# A nanobody on the helical face of a bacterial-like globin

The starting design is a nanobody (VHH) that rests all three of its CDR loops on a largely helical surface of its target, a bacterial-like globin family protein from Methyloversatilis. All structures and changes in binding described here are computed predictions, and none has been checked by experiment.

Target sequence: MTSGATRPPSMFQQIGGEAPLRRLVNAFYDIVETHPDGAPVHALHQHGFGVAHLREAQFEFLCGFLGGPRYYAERMGHANLRQMHAHVAISQEEIVSWLRCMVHAIEATDIPMDVAPKLMQHLTRAAEALKNRP

Starting nanobody: QVQLQESGGGSVQAGGSLTLSCAASGYRRLSIEEGWFRQAPGKENEGVAAILVYYPDTTYADSVKGRFTISRDNAKDTVYLRMNSLKPEDTAIYYCASGKFNLKNRESARYWGQGTQVTVSS

Here is the predicted structure of the unmutated complex.
């Protein structure tokens, strides 16, 4: 094995890299637009200029966040989640909506089920950091 | 095989307290909600309390709000229902559930426990 024995694989590597992650992000936004659980997040997205910008931005951010290429930070000069969302009110309702949609997306895509709980733990920590309203 | 094992049921006088536990074991698919349903003699099954697995968001039936508290210990993969100020009408078999459900749509729950009896005497 050529991966160092003293260094576990990143979450990014464990989910299979860019292609699975892009499929996950696309499924997530499709679910946000169509599933009742997505209504609070969908409402936030409609405040902006459409979902397409959000898909690419979230993909780029999650790549770096999970230990892969730091596309978002390299393009934007930072990856500060709070700064990225300073202009958007995010409450518990939106956090719950986001997490529910992510569970649906994980189950609808090819994320390994033995990895999925760990992935959700990472995503939950990121989502909690975004909360800026009660 | 997935097993949900309830414990903590029993008999108590009105005004008393009980805490139910539900420990999950075995392989299971990713769940969104865990919670409790109950069935009293001669009545339909009703939702009692639910909690999200990944975020501490809780929902309660109106009949138990302020008296019951649901919580989850992620390290033990165990959900708890603390029942205070118990009333005779709380007498029922309590079932633990896991899946993608809400309190009004129990048919979406994927896994169920065998139930534990709670009896509240006046």
């Amino acid at each position: 094995m050529t991966s160092g024995a003293t260094r576990p694989p990143s979450m990014f590597q464990q989910i299979g890299g860019e292609a699975p992650l892009r499929r996950l992000v696309n499924a997530f936004y499709d679910i946000v637009e169509t599933h009742p659980d997505g209504a609070p997040v969908h409402a936030l997205h409609q405040h902006g200029f459409g979902v397409a910008h959000l898909r690419e931005a979230q993909f780029e951010f999650l790549c770096g966040f999970l230990g892969g290429p730091r596309y978002y930070a390299e393009r934007m000069g930072h990856a500060n989640l709070r700064q990225m969302h300073a202009h958007v009110a995010i409450s518990q309702e939106e956090i719950v909506s986001w997490l529910r949609c992510m569970v649906h997306a994980i189950e609808a895509t090819d994320i390994p089920m033995d990895v999925a709980p760990k992935l959700m733990q990472h995503l939950t920590r990121a989502a909690e950091a975004l909360k800026n309203r009660p | 095989q997935v097993q949900l094992q309830e414990s903590g049921g029993g008999s108590v006088q009105a005004g008393g307290s009980l805490t139910l536990s539900c420990a999950a074991s075995g392989y299971r698919r990713l769940s969104i909600e865990e919670g409790w349903f109950r069935q009293a003699p001669g009545k339909e099954n009703e939702g009692v309390a639910a909690i999200l697995v990944y975020y501490p968001d809780t929902t309660y039936a109106d009949s138990v709000k302020g008296r019951f508290t649901i919580s989850r210990d992620n390290a033990k993969d165990t959900v708890y229902l603390r029942m205070n100020s118990l009333k005779p009408e709380d007498t029922a078999i309590y079932y633990c559930a896991s899946g993608k459900f809400n309190l009004k749509n129990r048919e979406s729950a994927r896994y169920w426990g065998q139930g534990t009896q709670v009896t509240v005497s006046s």

Residues are numbered sequentially along each chain, without an antibody numbering scheme. In CDR1, Leu30 lies among the target's Val103, Ile106, Glu107, Ala116 and Pro117. The binder's Ile32 meets target Arg100 and Val103, and its Glu33 forms a salt bridge with that arginine.

In CDR2, Leu52 touches target Val96, Tyr54 covers target Val103 and Met120, and Tyr55 spreads across target Gln92, Ile95, Val96, Leu99 and Glu128. The binder's Asp57 hydrogen-bonds to Gln92 and rests on Val96. From CDR3, Lys100 lies against target His104 and pairs with target Glu107.

Each mutant is made from the running best, initially this design, and compared with it. All edits are in the binder.

## CDR1 and CDR2 along the helices

Glu33Trp/Tyr54Leu is expected to be a much weaker binder. Tryptophan cannot reproduce the salt bridge from Glu33 to target Arg100, and leucine offers target Val103 and Met120 less surface than the tyrosine ring. The mutant cannot be placed reliably on the target, so its new contacts are unknown, and the two edits cannot be judged separately.

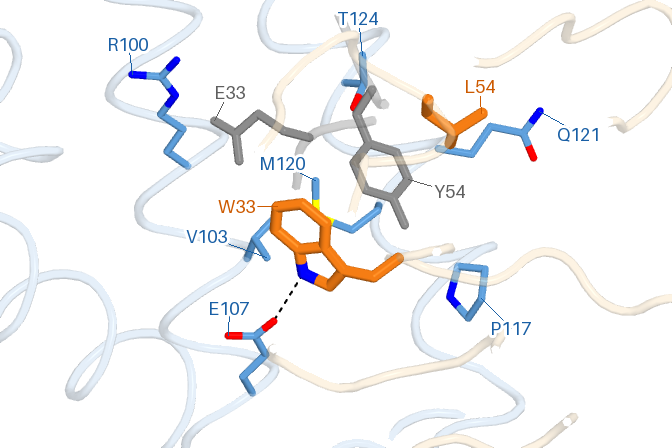
Glu33Trp and Tyr54Leu near target Arg100, Val103 and Met120, with old side chains in gray, new ones in orange and target residues in blue. Each close-up shows one of several predicted models, with close polar atoms joined by dashes; the text counts only contacts that most of the models share.

With Tyr55Ser, predicted affinity decreases. Tyrosine reaches both the nonpolar Ile95, Val96 and Leu99 of the target and the polar Gln92 and Glu128 beside them. Serine keeps a hydroxyl but is far too short to span this patch. The mutant's position is uncertain, so lost packing is a likely explanation only.

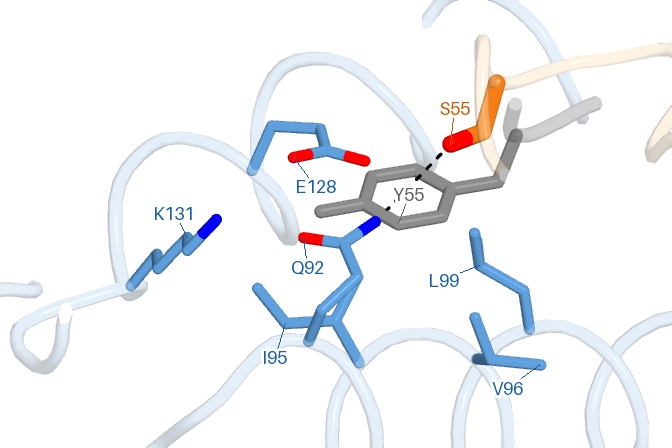
Tyr55Ser beside target Gln92, Ile95, Val96, Leu99 and Glu128.

The double mutant Glu33Phe/Leu52Asn ranks worse than the running best. Phenylalanine removes the charge that pairs with target Arg100, while asparagine puts a polar amide where leucine meets the nonpolar target Val96. Either edit could contribute, and the model offers no dependable arrangement to decide between them.

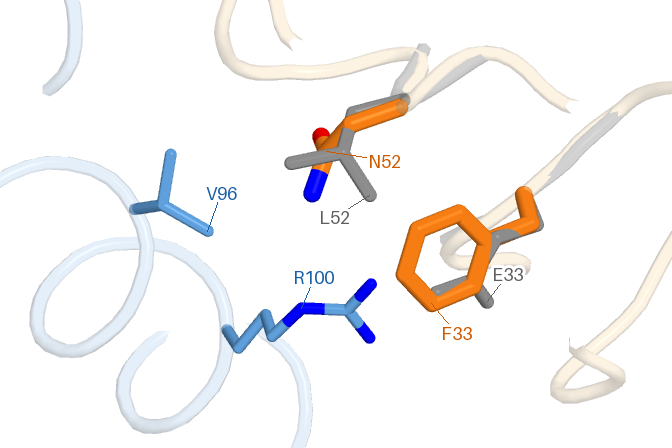
Glu33Phe and Leu52Asn near target Val96 and Arg100, with the mutant laid onto the earlier design's pose.

Arg29Lys/Tyr55Asn comes out behind in the prediction. The first edit keeps the positive charge on a residue that only grazes target Glu107. The second replaces a broadly packed ring with a short amide, probably a poor partner for target Ile95, Val96 and Leu99. How the mutant sits remains unresolved.

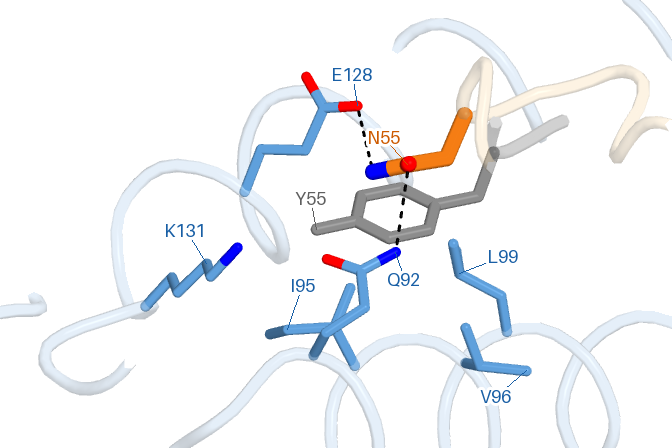
Tyr55Asn with target Gln92, Ile95, Val96, Leu99 and Glu128.

For Ile32Ser/Tyr55Met, predicted affinity is much lower. Serine gives up the hydrocarbon bulk that Ile32 sets against target Arg100 and Val103. Methionine is hydrophobic, but it is flexible and lacks the flat face and hydroxyl of Tyr55. Two packing sites change at once and no clear binding geometry emerges, so the loss cannot be divided between them.

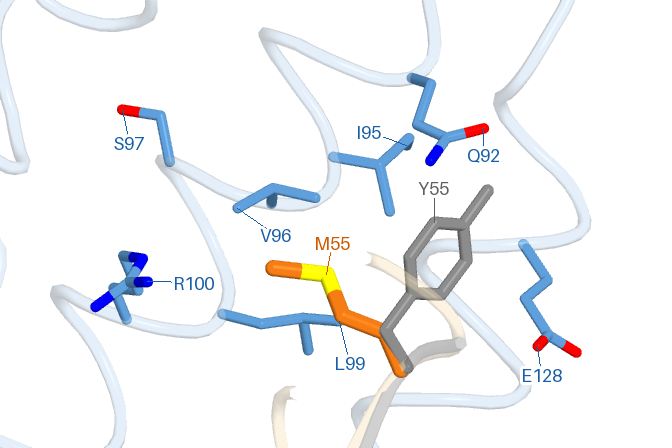
Tyr55Met near target Ile95, Val96, Leu99 and Glu128, with the mutant superimposed on the earlier design's pose.

The single edit Tyr54Ala ranks far worse. It cuts the side chain lying over target Val103 and Met120 down to a methyl group, and the model no longer finds a convincing fit. Leucine at this position also belongs to a much weaker predicted binder. Together these results suggest that the nonpolar patch needs a large covering surface.

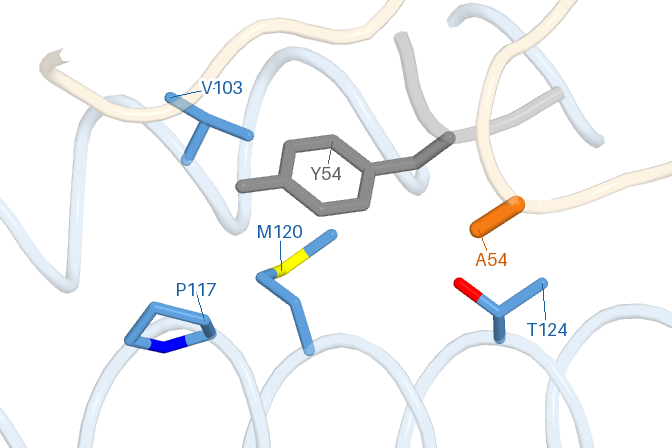
Tyr54Ala near target Val103, Pro117, Met120 and Thr124.

Tyr27Arg/Leu30Ile/Tyr55Phe falls far behind in the prediction. Arginine adds a charge where Tyr27 brushes target Met113. Isoleucine branches closer to the backbone than Leu30 and may fit differently among target Val103, Ile106, Ala116 and Pro117, while phenylalanine removes the hydroxyl of Tyr55. With three edits and no trustworthy placement, the cause stays open, although the case shows that chemically similar replacements need not be harmless companions to a new charge.

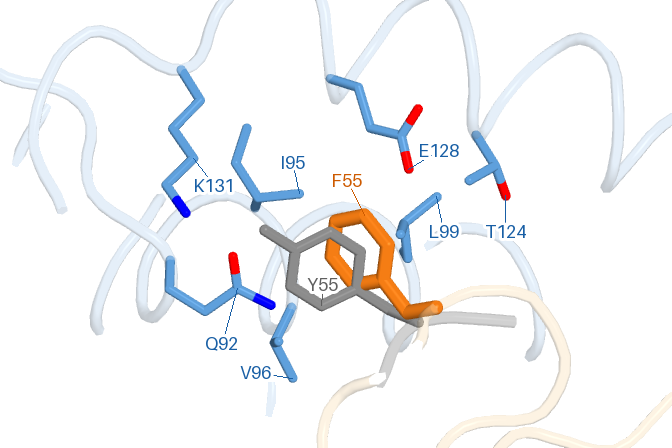
Tyr55Phe with target Gln92, Val96, Leu99 and Glu128.

Arg29Lys on its own leaves predicted affinity about the same. The arginine's glancing contact with target Glu107 gives way to lysine resting against target Met113, so this position seems to accept either long, positive side chain. The result points to Tyr55Asn as the probable liability in Arg29Lys/Tyr55Asn. The starting design remains the running best.

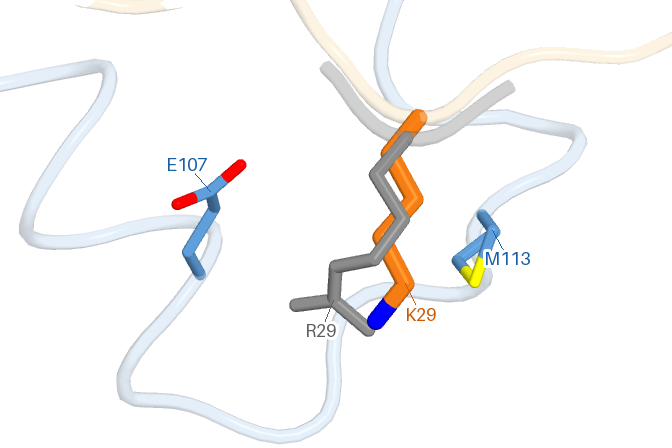
Arg29Lys near target Glu107 and Met113.

## The loops around target Arg100

Ile32Leu/Lys100Leu is expected to be a stronger binder and becomes the running best. Residue 32 keeps its contact with target Arg100 and trades Val103 for Leu99. The binder's residue 100 gives up target His104 and the salt bridge to Glu107. As leucine, it lies against target Val103 and Arg100 and makes a backbone hydrogen bond to the arginine. The long aliphatic stem of arginine can serve as a packing surface, which may explain why leucines suit this spot, though neither edit is tested alone.

The whole nanobody also shifts. Its Tyr54 leaves target Val103 and gains Gln121 and Thr124, its Tyr55 loses Gln92 and Ile95, and its Asp57 comes close to the like charge of target Glu128.

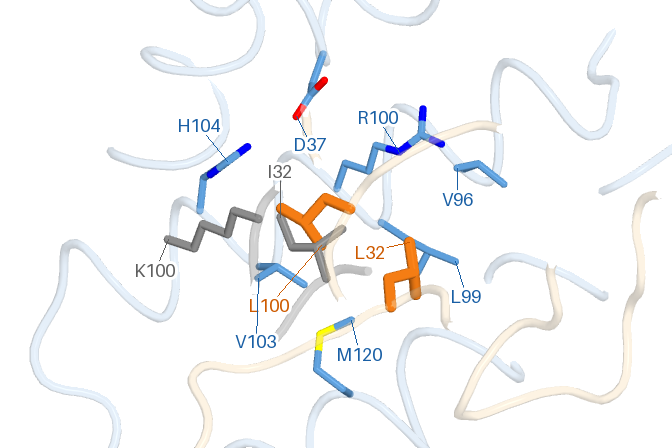
Ile32Leu and Lys100Leu among target Leu99, Arg100, Val103 and His104.

On this new background, Phe101Leu sharply decreases predicted affinity. Residue 101 makes a backbone hydrogen bond to target Arg100 both before and after the edit. The binder's Leu100 loses its own hydrogen bond to that arginine, and Leu30 gains contact with target Met120. These small changes do not explain so large a drop. The aromatic ring may help to hold CDR3 in shape.

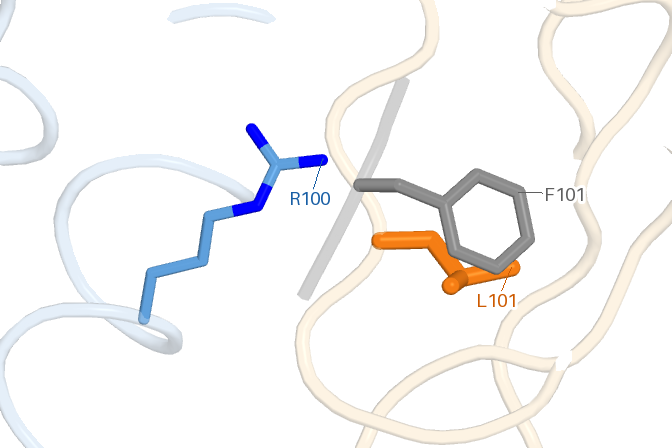
Phe101Leu beside target Arg100.

Asn102Ser ranks better and is carried forward. Asparagine and serine both make only marginal contact with target Arg100, so the contacts give no reason for the gain. The backbone hydrogen bond from the binder's Leu100 disappears here too, which makes its loss an unlikely explanation for the Phe101Leu result.

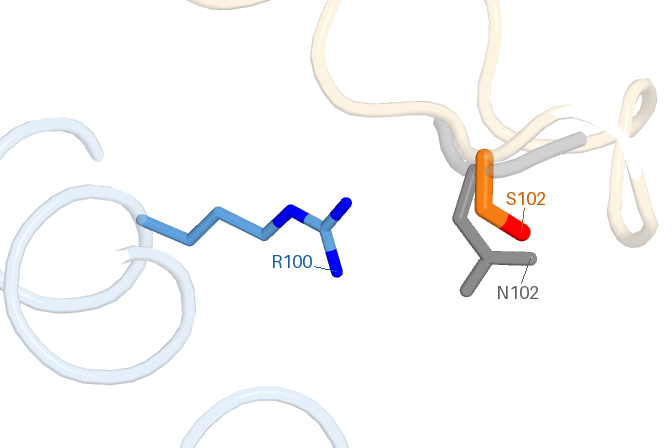
Asn102Ser beside target Arg100.

The triple mutant Arg29Lys/Glu33Leu/Asp57Ser comes out ahead in the prediction and is the new running best. In the shifted pose, Arg29 has a salt bridge with target Glu107, and Glu33 retains one with target Arg100. Both are lost: Lys29 only skims Glu107, and Leu33 lightly touches Val96 and Arg100. The binder's Asp57 gives up a hydrogen bond to target Gln92 and a salt bridge with Lys131, but it also ceases to set its negative charge near target Glu128. Serine hydrogen-bonds to that glutamate instead.

Meanwhile, the binder's Leu100 regains its backbone hydrogen bond to target Arg100 and adds contact with His104. Exchanging repulsion for a hydrogen bond is a plausible source of the gain, but the credit belongs to the three edits together. Exposed salt bridges often contribute little, because their charges are already well solvated by water.

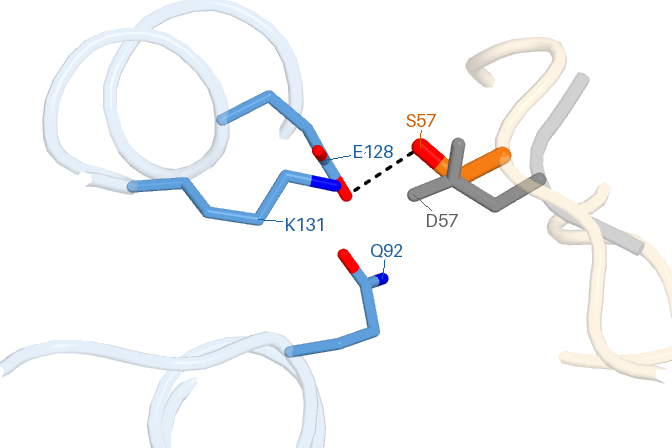
Asp57Ser near target Gln92, Glu128 and Lys131.

## CDR3 beside target Glu107

With Ser108Gly/Arg110Lys, predicted affinity is lower. Residue 108 has no lasting contact with the target as either serine or glycine, and residue 110 forms a salt bridge with target Glu107 as either arginine or lysine. The contacts therefore do not account for the decrease. Glycine may loosen the loop, or lysine may make a poorer bridge.

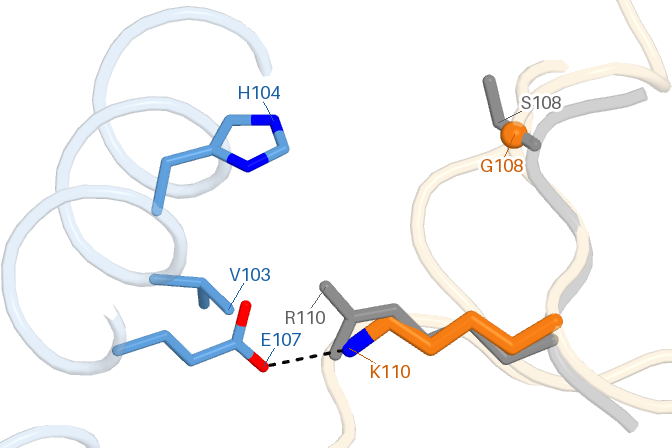
Ser108Gly and Arg110Lys, with target Val103, His104 and Glu107.

Tyr55Ser/Arg106Ser/Arg110Lys is expected to be a weaker binder than the running best. Tyr55 now lies against target Thr124 and Glu128, and serine keeps only the Glu128 contact. Residue 106 stays clear of the target before and after, while Lys110 preserves the bridge to Glu107. Reduced packing would agree with the earlier Tyr55Ser result, but this combination does not isolate it.

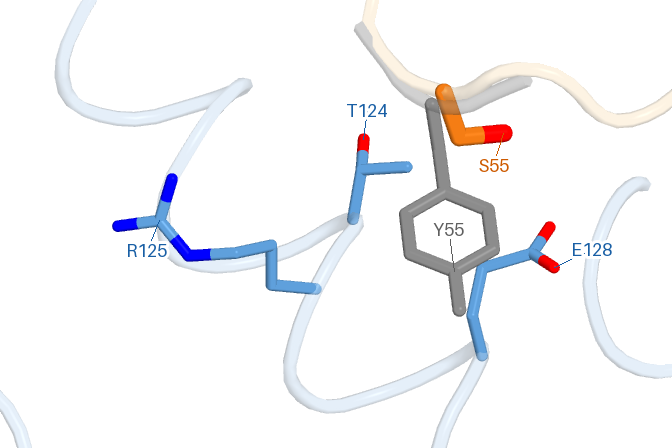
Tyr55Ser near target Thr124, Arg125 and Glu128.

Arg110Lys alone also ranks worse. The salt bridge with target Glu107 persists, so positive charge is apparently not the whole requirement. Arginine's flat guanidinium group can offer a carboxylate two hydrogen bonds at once, a geometry that lysine cannot match. This edit could account for some or all of the loss in both preceding mutants, leaving the effects of their other edits uncertain.

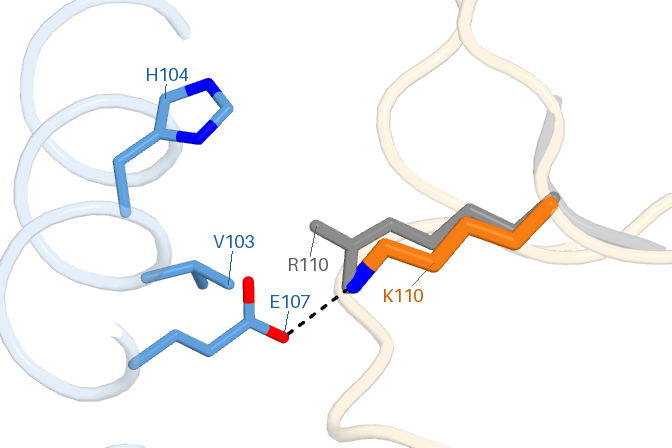
Arg110Lys near target Val103, His104 and Glu107.

## The assembled interface

The best design overall carries Arg29Lys/Ile32Leu/Glu33Leu/Asp57Ser/Lys100Leu/Asn102Ser. Its predicted affinity is much higher than that of the starting nanobody, and its interface is modelled with confidence.

Final nanobody: QVQLQESGGGSVQAGGSLTLSCAASGYRKLSLLEGWFRQAPGKENEGVAAILVYYPSTTYADSVKGRFTISRDNAKDTVYLRMNSLKPEDTAIYYCASGLFSLKNRESARYWGQGTQVTVSS

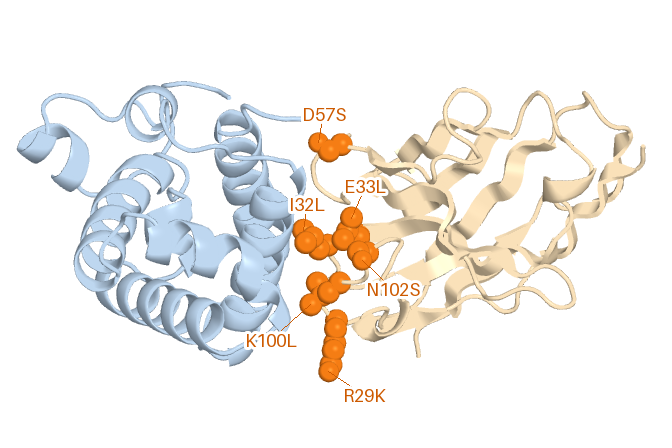
The whole final complex, with the target in pale blue, the binder in pale orange and the side chains that differ from the start as orange spheres.

## What this target wants from a binder

The predictions favor hydrophobic side chains across the middle of the site. The binder's Leu30 covers target Val103, Ile106, Ala116, Pro117 and Met120. Its Leu32 meets target Leu99 and Arg100, and its Leu100 lies against target Arg100, Val103 and His104. Backbone hydrogen bonds from binder residues 100 and 101 also engage that arginine.

Large aromatic residues are favored at three binder positions: Tyr54 against target Pro117, Met120, Gln121 and Thr124, Tyr55 against target Thr124 and Glu128, and Phe101 within CDR3. Shrinking any of them lowers predicted affinity, although the single-edit evidence for the tyrosines comes from the starting pose.

Around this core, the predictions favor arginine at binder position 110 to pair with target Glu107, and serine at 102, for reasons the contacts leave unclear. A small, neutral hydrogen-bond donor at 57 appears to suit target Glu128. The models argue against lysine at 110 and, less directly, against an acidic side chain near Glu128. They give no support to keeping every salt bridge, since the best design does without the original ones at binder positions 33 and 100.